Mutating an antibody against ribonuclease P and MRP subunit p25

The starting design was an antibody Fv set against a largely helical face of p25, a subunit of RNA-processing enzymes. Heavy Leu31, Leu54 and Phe55 covered a nonpolar patch formed by target Ile36, Met40, Met44 and Ile73. Around it, heavy Asp52, heavy Glu74 and light Asp33 made salt bridges to target Arg37, Lys77 and Lys35, respectively, while heavy CDR-H3 reached target Asn38.

Target sequence: MENFRKVKTSEEESPLPFSGLPPNVVEMKVKEGSKIRNLMGFAMGRMALGETRQIVFSGCGRAVTKTITCVEIMKRKLGGLHQLTKVRYKTLKEVWEDKDPRQEGHVEHLTVHKNVPSICILLSKDPLDPNQMGYQPPEPPETLRTLRRSRRTWGPRWAMDMDNVFLLTHTVLRNLKP

Starting design: VH: QVQLVQSGAEVKKPGSSVKVSCKASGGSLSLAIISWVRQAPGQGLEWMGWIDLLFRDTNYAQKFQGRVIITADESSNTAYMELNSLKSEDTAVYYCAKDPDANDRTIGDDDVLYFAIWGQGTMVTVSS VL: DIVLTQTPLSLPVSLGDQASISCRSSQSLVDSDGNTNLHWYLQKPGQSPKLLIYKASDRFSGVPDRFSGSGSGTDFTLKISRVEAEDLGVYFCSQVDDSGKITFGAGTKLELK

Here is the predicted structure of the unmutated complex.
Amino acid sequence: MENFRKVKTSEEESPLPFSGLPPNVVEMKVKEGSKIRNLMGFAMGRMALGETRQIVFSGCGRAVTKTITCVEIMKRKLGGLHQLTKVRYKTLKEVWEDKDPRQEGHVEHLTVHKNVPSICILLSKDPLDPNQMGYQPPEPPETLRTLRRSRRTWGPRWAMDMDNVFLLTHTVLRNLKP
Amino acid sequence: QVQLVQSGAEVKKPGSSVKVSCKASGGSLSLAIISWVRQAPGQGLEWMGWIDLLFRDTNYAQKFQGRVIITADESSNTAYMELNSLKSEDTAVYYCAKDPDANDRTIGDDDVLYFAIWGQGTMVTVSS
Amino acid sequence: DIVLTQTPLSLPVSLGDQASISCRSSQSLVDSDGNTNLHWYLQKPGQSPKLLIYKASDRFSGVPDRFSGSGSGTDFTLKISRVEAEDLGVYFCSQVDDSGKITFGAGTKLELK
């Protein structure tokens, strides 16, 4: 890949791994470049509506930590939320382009498929089945974890913190019993 | 549409403390950054610190570290700035200022801190 | 600590003049996302500061198009194409550094000759 640069990344489409969702469920697809403050503004606005009972947050690869941060903020701000977490691998398709076209101005492309960790988190005002793998009951606001921050910038100061990644992995693995 | 209304003017003696309030109307502070900026008579603007209610964090200018306490009460939609061990040099107008609402920003492009909305100011006079 | 140096400190004008105000930073104001953290405020006599320009060049809602901001890195300029009476007051540049700390320039007073 040294002679190539990545020009496109796409993920395979797949249905949400939750049953019984309303047809118009809000899904917050978190990307590596997503801004948490903007996502939370939208999500909080939607969940302020009494008829909106559920919201889903999803992210893959380097966006997994940011996805969890959004969920933890949501639980702290609203309170009383039930959580169901599903972790899986998702296939990404990357298209790479030759940096130095050789003959005839021909540009070569390479397609690479790779598996990355992916998380989907359902938050619900209504009770969920407590026996489902990945279920977490509502927590009192004072017991919610302190949010971690990046020490480099004040802006997205919480993105891709390795401590948050290790904490997530440990929590998720315990909830995903065979 | 969000407005910030601050508490009234105060006259204080040296060595005392002052606590200025900043109440928001027309919108929630729950995702906001509220900054405190002061201006001594005839002088420029001096940043004191801010509170980030989204991440529940504070940041203080080095000059005020240890003397200023910035807090907020989300249930009353009010931010507070307390300045301790007052001196005559602390005579100033104290402003609160709020970052833009998330809905007012371009989604995905703008995580830059600037202050779109300012309170009316609170005069604090420190004299013996 | 990032220092912002404004020049001039006082700018006498006649109504209808073009005005230009400089702000120089001791360090680059471009953050890791590529955004420029330089903002301009106007404080009219007896009023709170009001936002004019953010991110060096973006006009805030309701700000007349006679105001324009330019520059990058460390050198920034606010221009007023035709000064009106309502533009008189003190102009401040401000920055936010990568630890979230804020500084202001000393201000430029725009006043009638």
């Amino acid at each position: 890949m040294e002679n190539f640069r990545k020009v496109k990344t796409s993920e395979e489409e797949s249905p949400l791994p939750f049953s019984g969702l309303p047809p118009n469920v809000v899904e917050m697809k978190v990307k590596e470049g997503s801004k948490i403050r903007n996502l939370m503004g939208f999500a909080m606005g939607r969940m302020a509506l009494g008829e909106t009972r559920q919201i889903v947050f999803s992210g893959c690869g380097r966006a997994v930590t940011k996805t969890i941060t959004c969920v933890e903020i949501m639980k702290r701000k609203l309170g009383g939320l039930h959580q169901l977490t599903k972790v899986r691998y998702k296939t990404l398709k990357e298209v790479w382009e030759d940096k130095d076209p050789r003959q005839e101005g021909h540009v070569e492309h390479l397609t690479v498929h790779k598996n990355v960790p992916s998380i989907c988190i359902l938050l619900s005002k209504d009770p969920l089945d407590p026996n489902q793998m990945g279920y977490q009951p509502p927590e009192p606001p004072e017991t919610l974890r302190t949010l971690r921050r990046s020490r480099r910038t004040w802006g997205p100061r919480w993105a891709m913190d390795m401590d948050n990644v290790f904490l997530l992995t440990h929590t998720v693995l315990r909830n995903l019993k065979p | 549409q969000v407005q910030l209304v601050q508490s009234g003017a105060e006259v204080k003696k040296p060595g005392s403390s002052v606590k200025v309030s900043c109440k928001a109307s027309g919108g929630s502070l729950s995702l906001a950054i509220i900054s405190w900026v002061r201006q001594a008579p005839g002088q420029g603007l001096e940043w004191m610190g801010w509170i980030d209610l989204l991440f529940r964090d504070t940041n203080y200018a080095q000059k005020f570290q240890g003397r200023v306490i910035i807090t907020a009460d989300e249930s009353s939609n009010t931010a507070y700035m307390e300045l301790n061990s007052l001196k005559s040099e602390d005579t100033a107008v104290y402003y609160c200022a709020k970052d833009p609402d998330a809905n007012d920003r371009t989604i995905g492009d703008d995580d830059v801190l600037y202050f779109a909305i300012w309170g009316q100011g609170t005069m604090v006079t420190v004299s013996s | 600590d990032i220092v912002l140096t404004q020049t001039p400190l006082s700018l006498p004008v006649s109504l209808g003049d073009q005005a230009s105000i400089s702000c120089r930073s001791s360090q680059s104001l471009v953050d890791s996302d590529g955004n420029t953290n330089l903002h301009w405020y106007l404080q009219k006599p007896g009023q709170s500061p009001k936002l004019l320009i953010y991110k060096a060049s973006d006009r805030f809602s309701g700000v007349p198009d006679r105001f324009s901001g330019s520059g990058s890195g460390t050198d920034f300029t606010l221009k007023i194409s035709r000064v009106e009476a309502e533009d008189l007051g003190v102009y401040f540049c401000s920055q936010v550094d990568d630890s979230g700390k804020i500084t202001f320039g000393a201000g430029t007073k725009l006043e009638l000759k």

All structures and binding outcomes here were computed, not measured. Residues are numbered sequentially along each chain. Each round was compared with the reference, the best design up to that point.

Round 1. Glutamate went in place of heavy Asp52, the CDR-H2 residue paired with target Arg37. Computed binding fell sharply, and the reference stayed. The variant could not be placed reliably on the target. Since the charge was preserved, the extra methylene may have spoiled the geometry of the salt bridge.

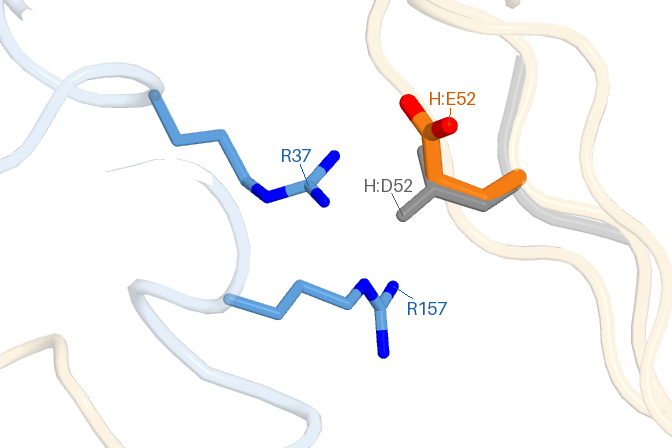
Glutamate in place of heavy Asp52, overlaid on the earlier pose near target Arg37 and Arg157, with the old side chain gray, the new one orange and target residues blue. Here and below, any dashes link polar atoms that lie close in one sampled model; the text follows the consensus of the predictions, so the two can differ.

Round 2. The same partner of target Arg37 was changed again, with asparagine in place of heavy Asp52. This was predicted to impair binding severely and was dropped. Again no trustworthy pose emerged. Asparagine keeps aspartate's size but lacks its charge, so the position seemed to need both.

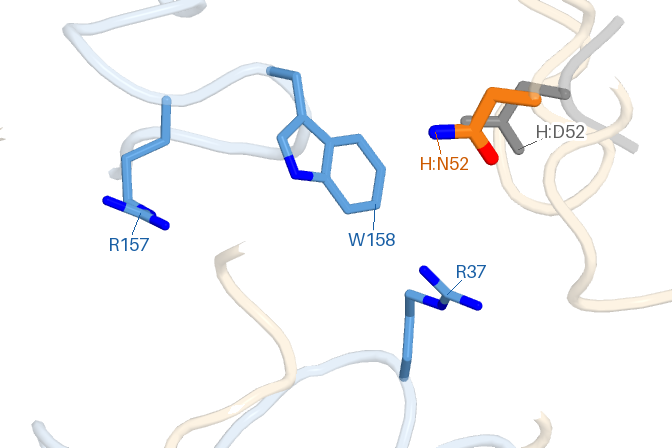
Asparagine in place of heavy Asp52, with target Arg37, Arg157 and Trp158.

Round 3. Asparagine was put in place of heavy Ile107, which grazed target Asn38 from CDR-H3. Computed binding was essentially unchanged, and the reference was retained. Asn107 found no lasting partner, and heavy Arg56 no longer sat close to the like-charged target Arg76. In this pose, isoleucine apparently contributed little.

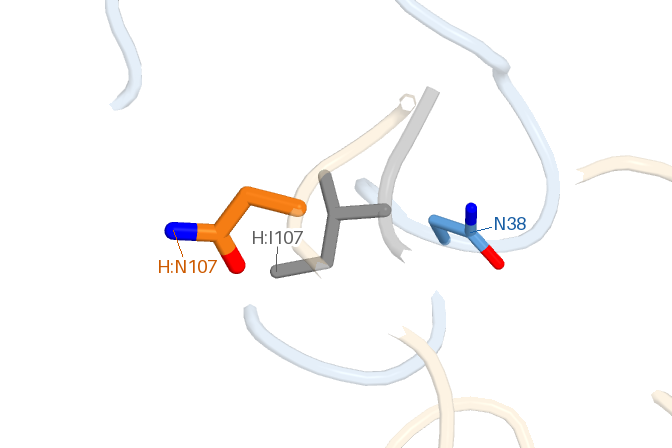
Asparagine in place of heavy Ile107, with target Asn38.

Round 4. Glutamate in place of heavy Asp57 was combined with glycine in place of heavy Thr106. Asp57, in CDR-H2, had no stable target contact, while Thr106 made a backbone hydrogen bond to target Asn38. The modelled interaction got stronger, and this became the reference. Glu57 remained free and Gly106 only brushed Asn38, but heavy Asp110 gained a backbone hydrogen bond to that residue. Glycine's flexibility may have let CDR-H3 settle differently, although the mutations were not tested separately.

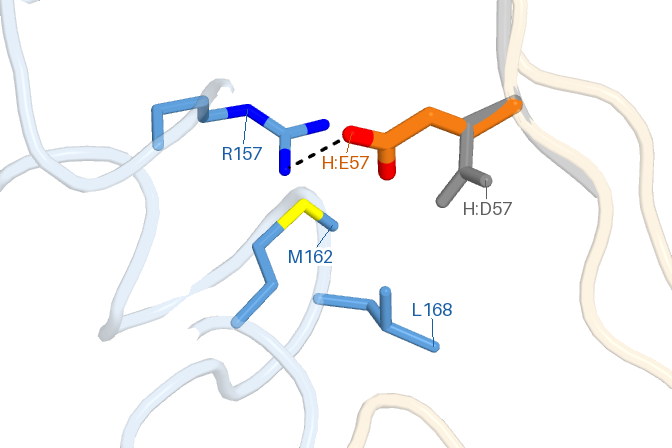
Glutamate in place of heavy Asp57, with the old binder overlaid on the new pose and target Arg157, Met162 and Leu168 shown.

Round 5. Arginine went in place of heavy Ala32 in CDR-H1, and valine in place of heavy Ala102 in CDR-H3. Both alanines lightly touched target Arg37, and Ala102 also skimmed Asn38 and Gly41. The modelled interface deteriorated greatly, so neither was kept. The new side chains made only glancing contacts, the pose shifted, and heavy Ser30 stopped packing against target Lys77. New packing on target Arg152 and Trp154 did not compensate. Added bulk, or a positive charge near Arg37, could have been responsible.

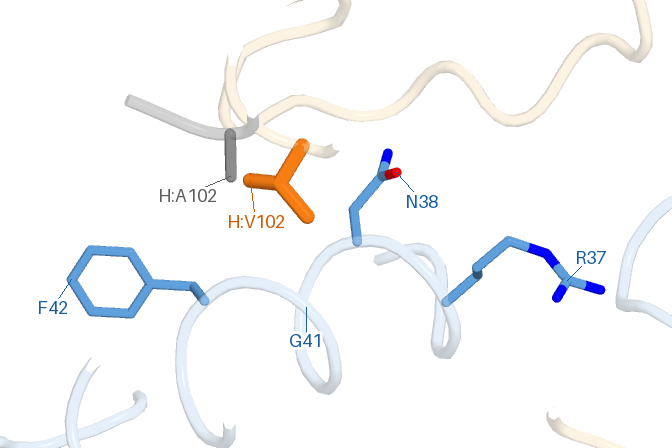
Valine in place of heavy Ala102, with target Arg37, Asn38, Gly41 and Phe42.

Round 6. This round put tyrosine in place of heavy Glu57 and lysine in place of light Asp98 in CDR-L3. Neither original residue held a steady target contact. The variant was inferior by the score and was set aside. The replacements found no partners either, but the antibody moved, losing the packing of heavy Ser30 on target Lys77 and heavy Asp111 on target Lys35. A less negative binder may suit this basic surface poorly, though the contacts did not establish the cause.

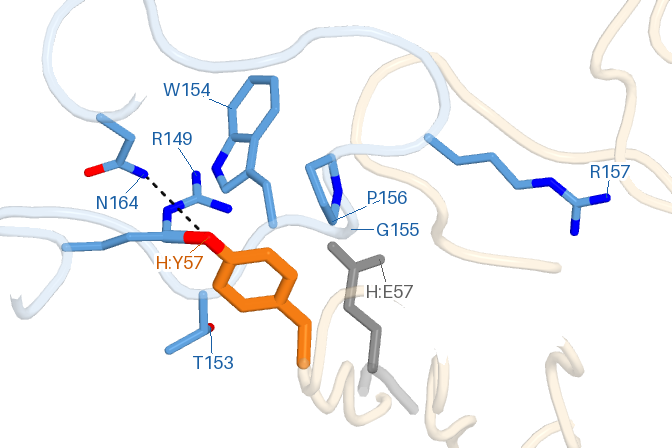
Tyrosine in place of heavy Glu57, with nearby target residues including Arg149, Trp154 and Arg157.

Round 7. Methionine was tried in place of heavy Phe55, whose ring rested on target Ile36 from CDR-H2. Computed binding went down steeply, and phenylalanine stayed. Met55 only grazed target Ile36, Arg37 and Ile73. In the shifted pose, heavy Leu54 lost target Ile73 and heavy Asp110 lost its bond to target Asn38. A flexible chain probably could not supply the broad, rigid surface of the ring.

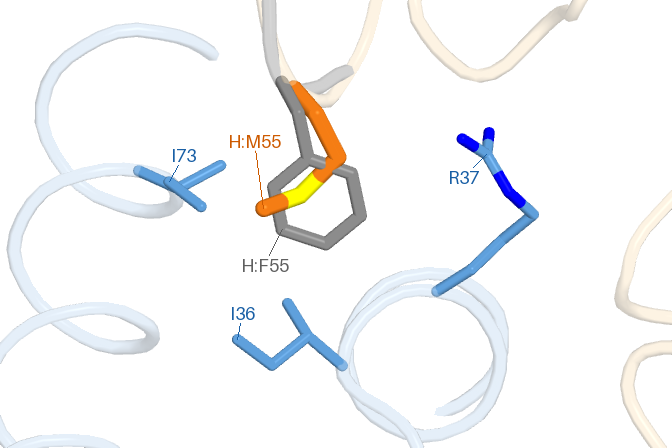
Methionine in place of heavy Phe55, with the old binder overlaid on the new pose beside target Ile36, Arg37 and Ile73.

Round 8. Aspartate in place of heavy Leu31 came with glutamate in place of heavy Asp111. Leu31, in CDR-H1, lay against target Met40 and Met44 and made a backbone hydrogen bond to Arg37; Asp111, in CDR-H3, packed against target Lys35. The modelled interaction became far weaker, and the pair was discarded. No dependable pose was found. Pressing a carboxylate against methionines was the likelier cost, but Glu111 could have contributed.

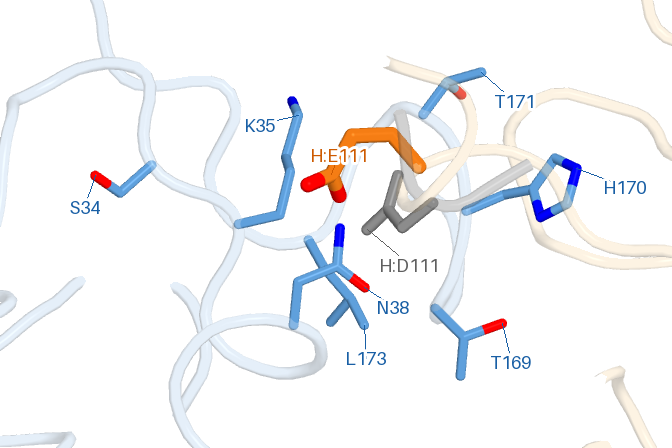
Glutamate in place of heavy Asp111, overlaid on the earlier pose with target residues including Ser34, Lys35 and Asn38.

Round 9. CDR-H3 received proline in place of heavy Ala102 and leucine in place of heavy Ile107. Ala102 had faint contacts with target Arg37, Asn38 and Gly41, and Ile107 by now leaned on target Phe42. The modelled interface improved, and both were carried forward. Pro102 packed against Arg37 and Gly41, while Leu107 reached target Leu39 as well as Phe42. As the pose adjusted, heavy Phe55 gained target Ile73 and heavy Gly108 made a backbone hydrogen bond to Asn38. Proline may have stiffened the loop while leucine fitted the helix better, but their shares could not be separated.

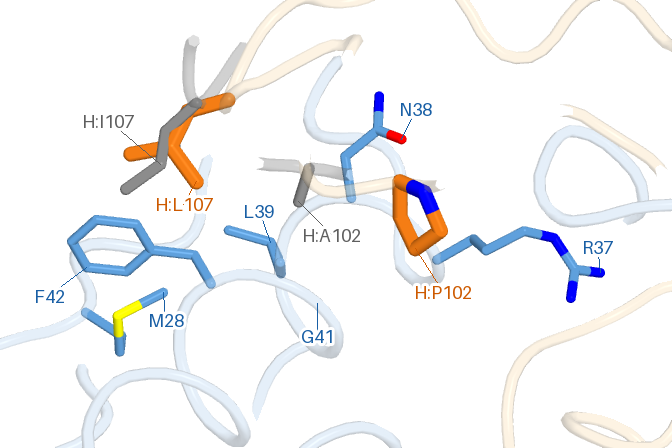
Proline and leucine in place of heavy Ala102 and Ile107, with target Met28, Arg37, Asn38, Leu39, Gly41 and Phe42.

Round 10. Aspartate was introduced in place of heavy Gly108, which had that backbone bond to target Asn38. Computed binding went up, making this the new reference. Asp108 itself had no persistent target contact. Instead, heavy Arg105 and the Leu107 backbone gained hydrogen bonds to Asn38, while heavy Asp110 lost its own and Arg105 drew near the like-charged target Arg37. The benefit was probably indirect, arising from a reshaped loop or added negative charge.

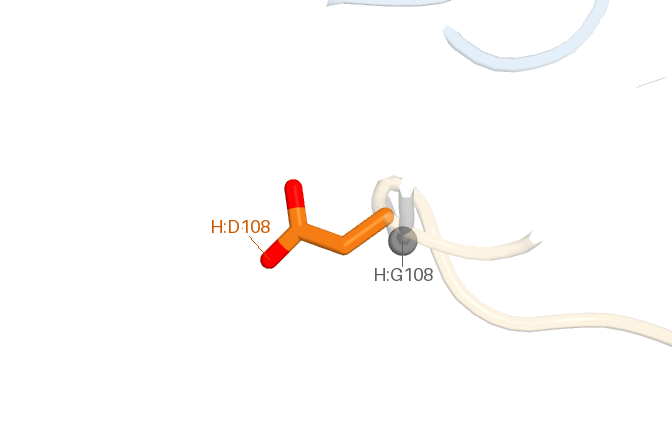
Aspartate in place of heavy Gly108, with no target residue near enough to draw.

Round 11. Threonine returned in place of heavy Gly106, alongside phenylalanine in place of heavy Leu113, also in CDR-H3. Gly106 now had a backbone hydrogen bond to target Asn38, whereas Leu113 had no regular contact. The pair was predicted to impair binding and was not adopted. Thr106 kept the bond, and Phe113 found no partner. The pose moved, giving heavy Asp110 a salt bridge to target Lys35 but separating heavy Phe55, Pro102 and Asn103 from target Ile73, Arg37 and Gly41, respectively. Either larger side chain might have disturbed the loop's fit.

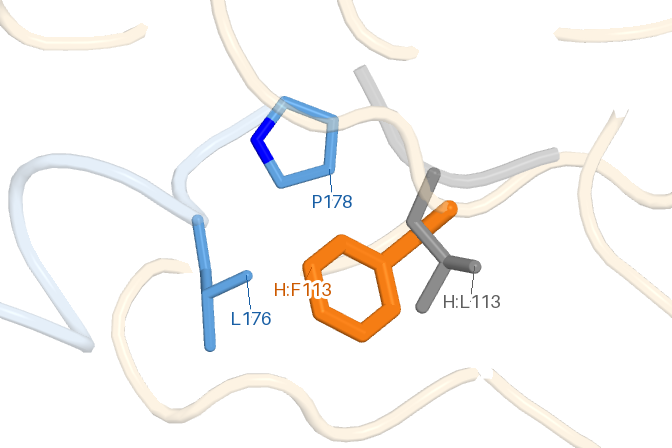
Phenylalanine in place of heavy Leu113, with the old binder overlaid on the new pose near target Leu176 and Pro178.

Round 12. Glutamate in place of heavy Leu53 was paired with phenylalanine in place of light Asp98. Leu53, in CDR-H2, bonded through its backbone to target Lys77, and Asp98 had no steady partner. Computed binding held about level, so the reference stood. Glu53 preserved the bond, and new backbone hydrogen bonds joined light Phe98 to target Trp154 and heavy Leu54 to target Arg76. Backbone contacts can tolerate quite different side chains, and adding more did not guarantee a gain.

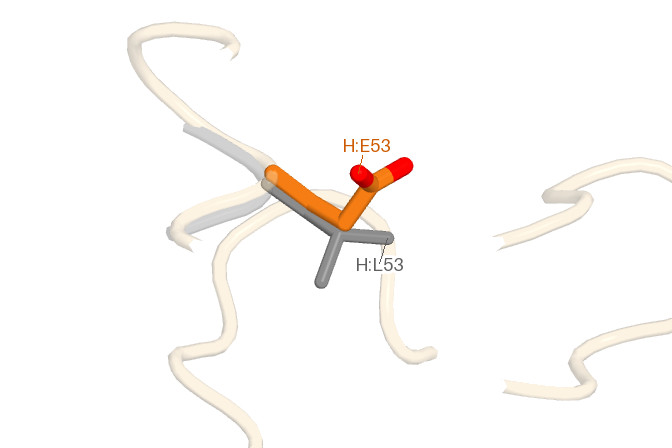
Glutamate in place of heavy Leu53, with no target residue within drawing range.

Round 13. Methionine went in place of heavy Asp52 and tyrosine in place of heavy Asp111. Both aspartates formed salt bridges with target Arg37, and Asp111 also packed against Lys35. The modelled interaction got much weaker, and both mutations were rejected. Met52 lay against target Met162, while Tyr111 hydrogen-bonded to target Arg37 and Arg157 and packed on Arg37 and Met160. The antibody shifted, breaking the backbone bonds of heavy Ser30 and Leu53 to target Lys77. Losing the charges around Arg37 was the likely cause, consistent with round 2.

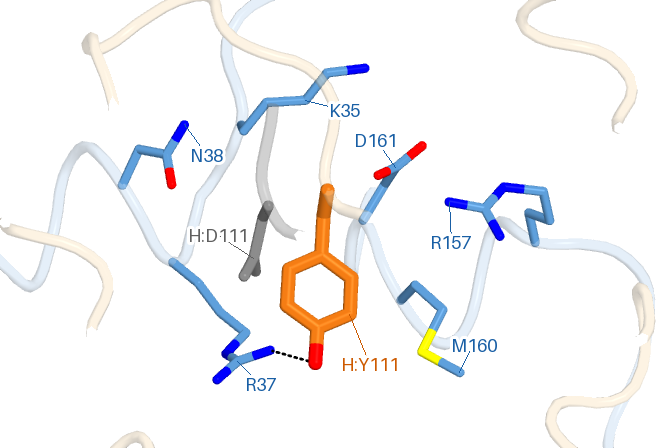
Tyrosine in place of heavy Asp111, with target residues including Lys35, Arg37, Arg157 and Met160.

Round 14. Aspartate was restored in place of heavy Glu57, which had no lasting target contact. The modelled interface neither improved nor deteriorated appreciably, and Glu57 was retained. Asp57 formed a salt bridge with target Arg149, apparently of little net value. This hinted that Gly106 had mattered more in round 4, although the surrounding design had since changed.

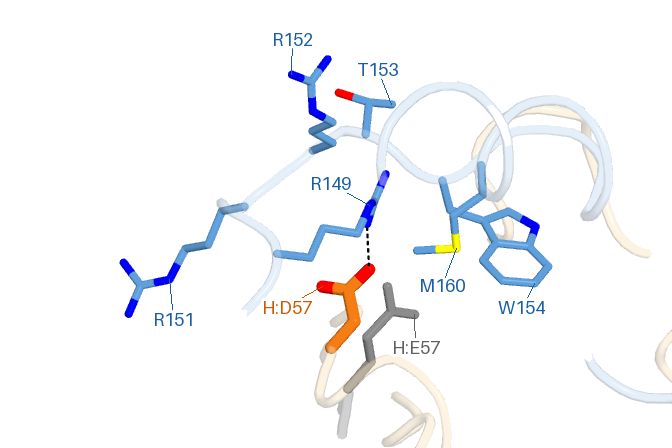
Aspartate in place of heavy Glu57, with target residues including Arg149, Arg151 and Trp154.

The best design came from round 10 and carried heavy Glu57, Pro102, Gly106, Leu107 and Asp108. Its predicted binding was far stronger than that of the starting design, and its interface was modelled with confidence.

Final design: VH: QVQLVQSGAEVKKPGSSVKVSCKASGGSLSLAIISWVRQAPGQGLEWMGWIDLLFRETNYAQKFQGRVIITADESSNTAYMELNSLKSEDTAVYYCAKDPDPNDRGLDDDDVLYFAIWGQGTMVTVSS VL: DIVLTQTPLSLPVSLGDQASISCRSSQSLVDSDGNTNLHWYLQKPGQSPKLLIYKASDRFSGVPDRFSGSGSGTDFTLKISRVEAEDLGVYFCSQVDDSGKITFGAGTKLELK

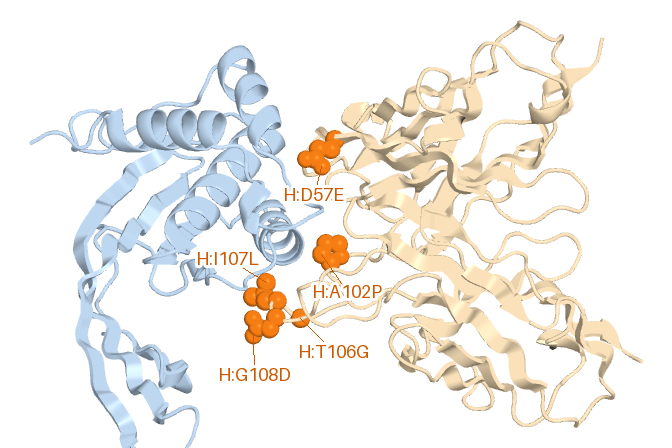
The final complex, with the target pale blue, the binder pale orange and side chains that differ from the start as orange spheres.

The predictions favored a binder that surrounded target Arg37 with acidic side chains, specifically aspartate at heavy 52, supported by heavy Asp111. Heavy Glu74 and light Asp33 paired with target Lys77 and Lys35 at the edges, though neither was varied. The nonpolar patch of target Ile36, Met40, Met44 and Ile73 was best covered by leucines at heavy 31 and 54 and an aromatic ring at heavy 55. In CDR-H3, the favored combination set Pro102 against target Arg37 and Gly41, laid Leu107 on target Leu39 and Phe42, and included Gly106 and Asp108 in a loop that hydrogen-bonded to target Asn38, largely through its backbone.

The models argued against lengthening or neutralizing heavy Asp52 and against exchanging the ring of heavy Phe55 for a flexible chain. Less certainly, because those mutations came in pairs, they disfavored a charge at heavy 31, arginine at heavy 32 and a less acidic binder overall. Extra contacts with the target stretch from Arg149 to Met162 brought no predicted gain in the variants that made them.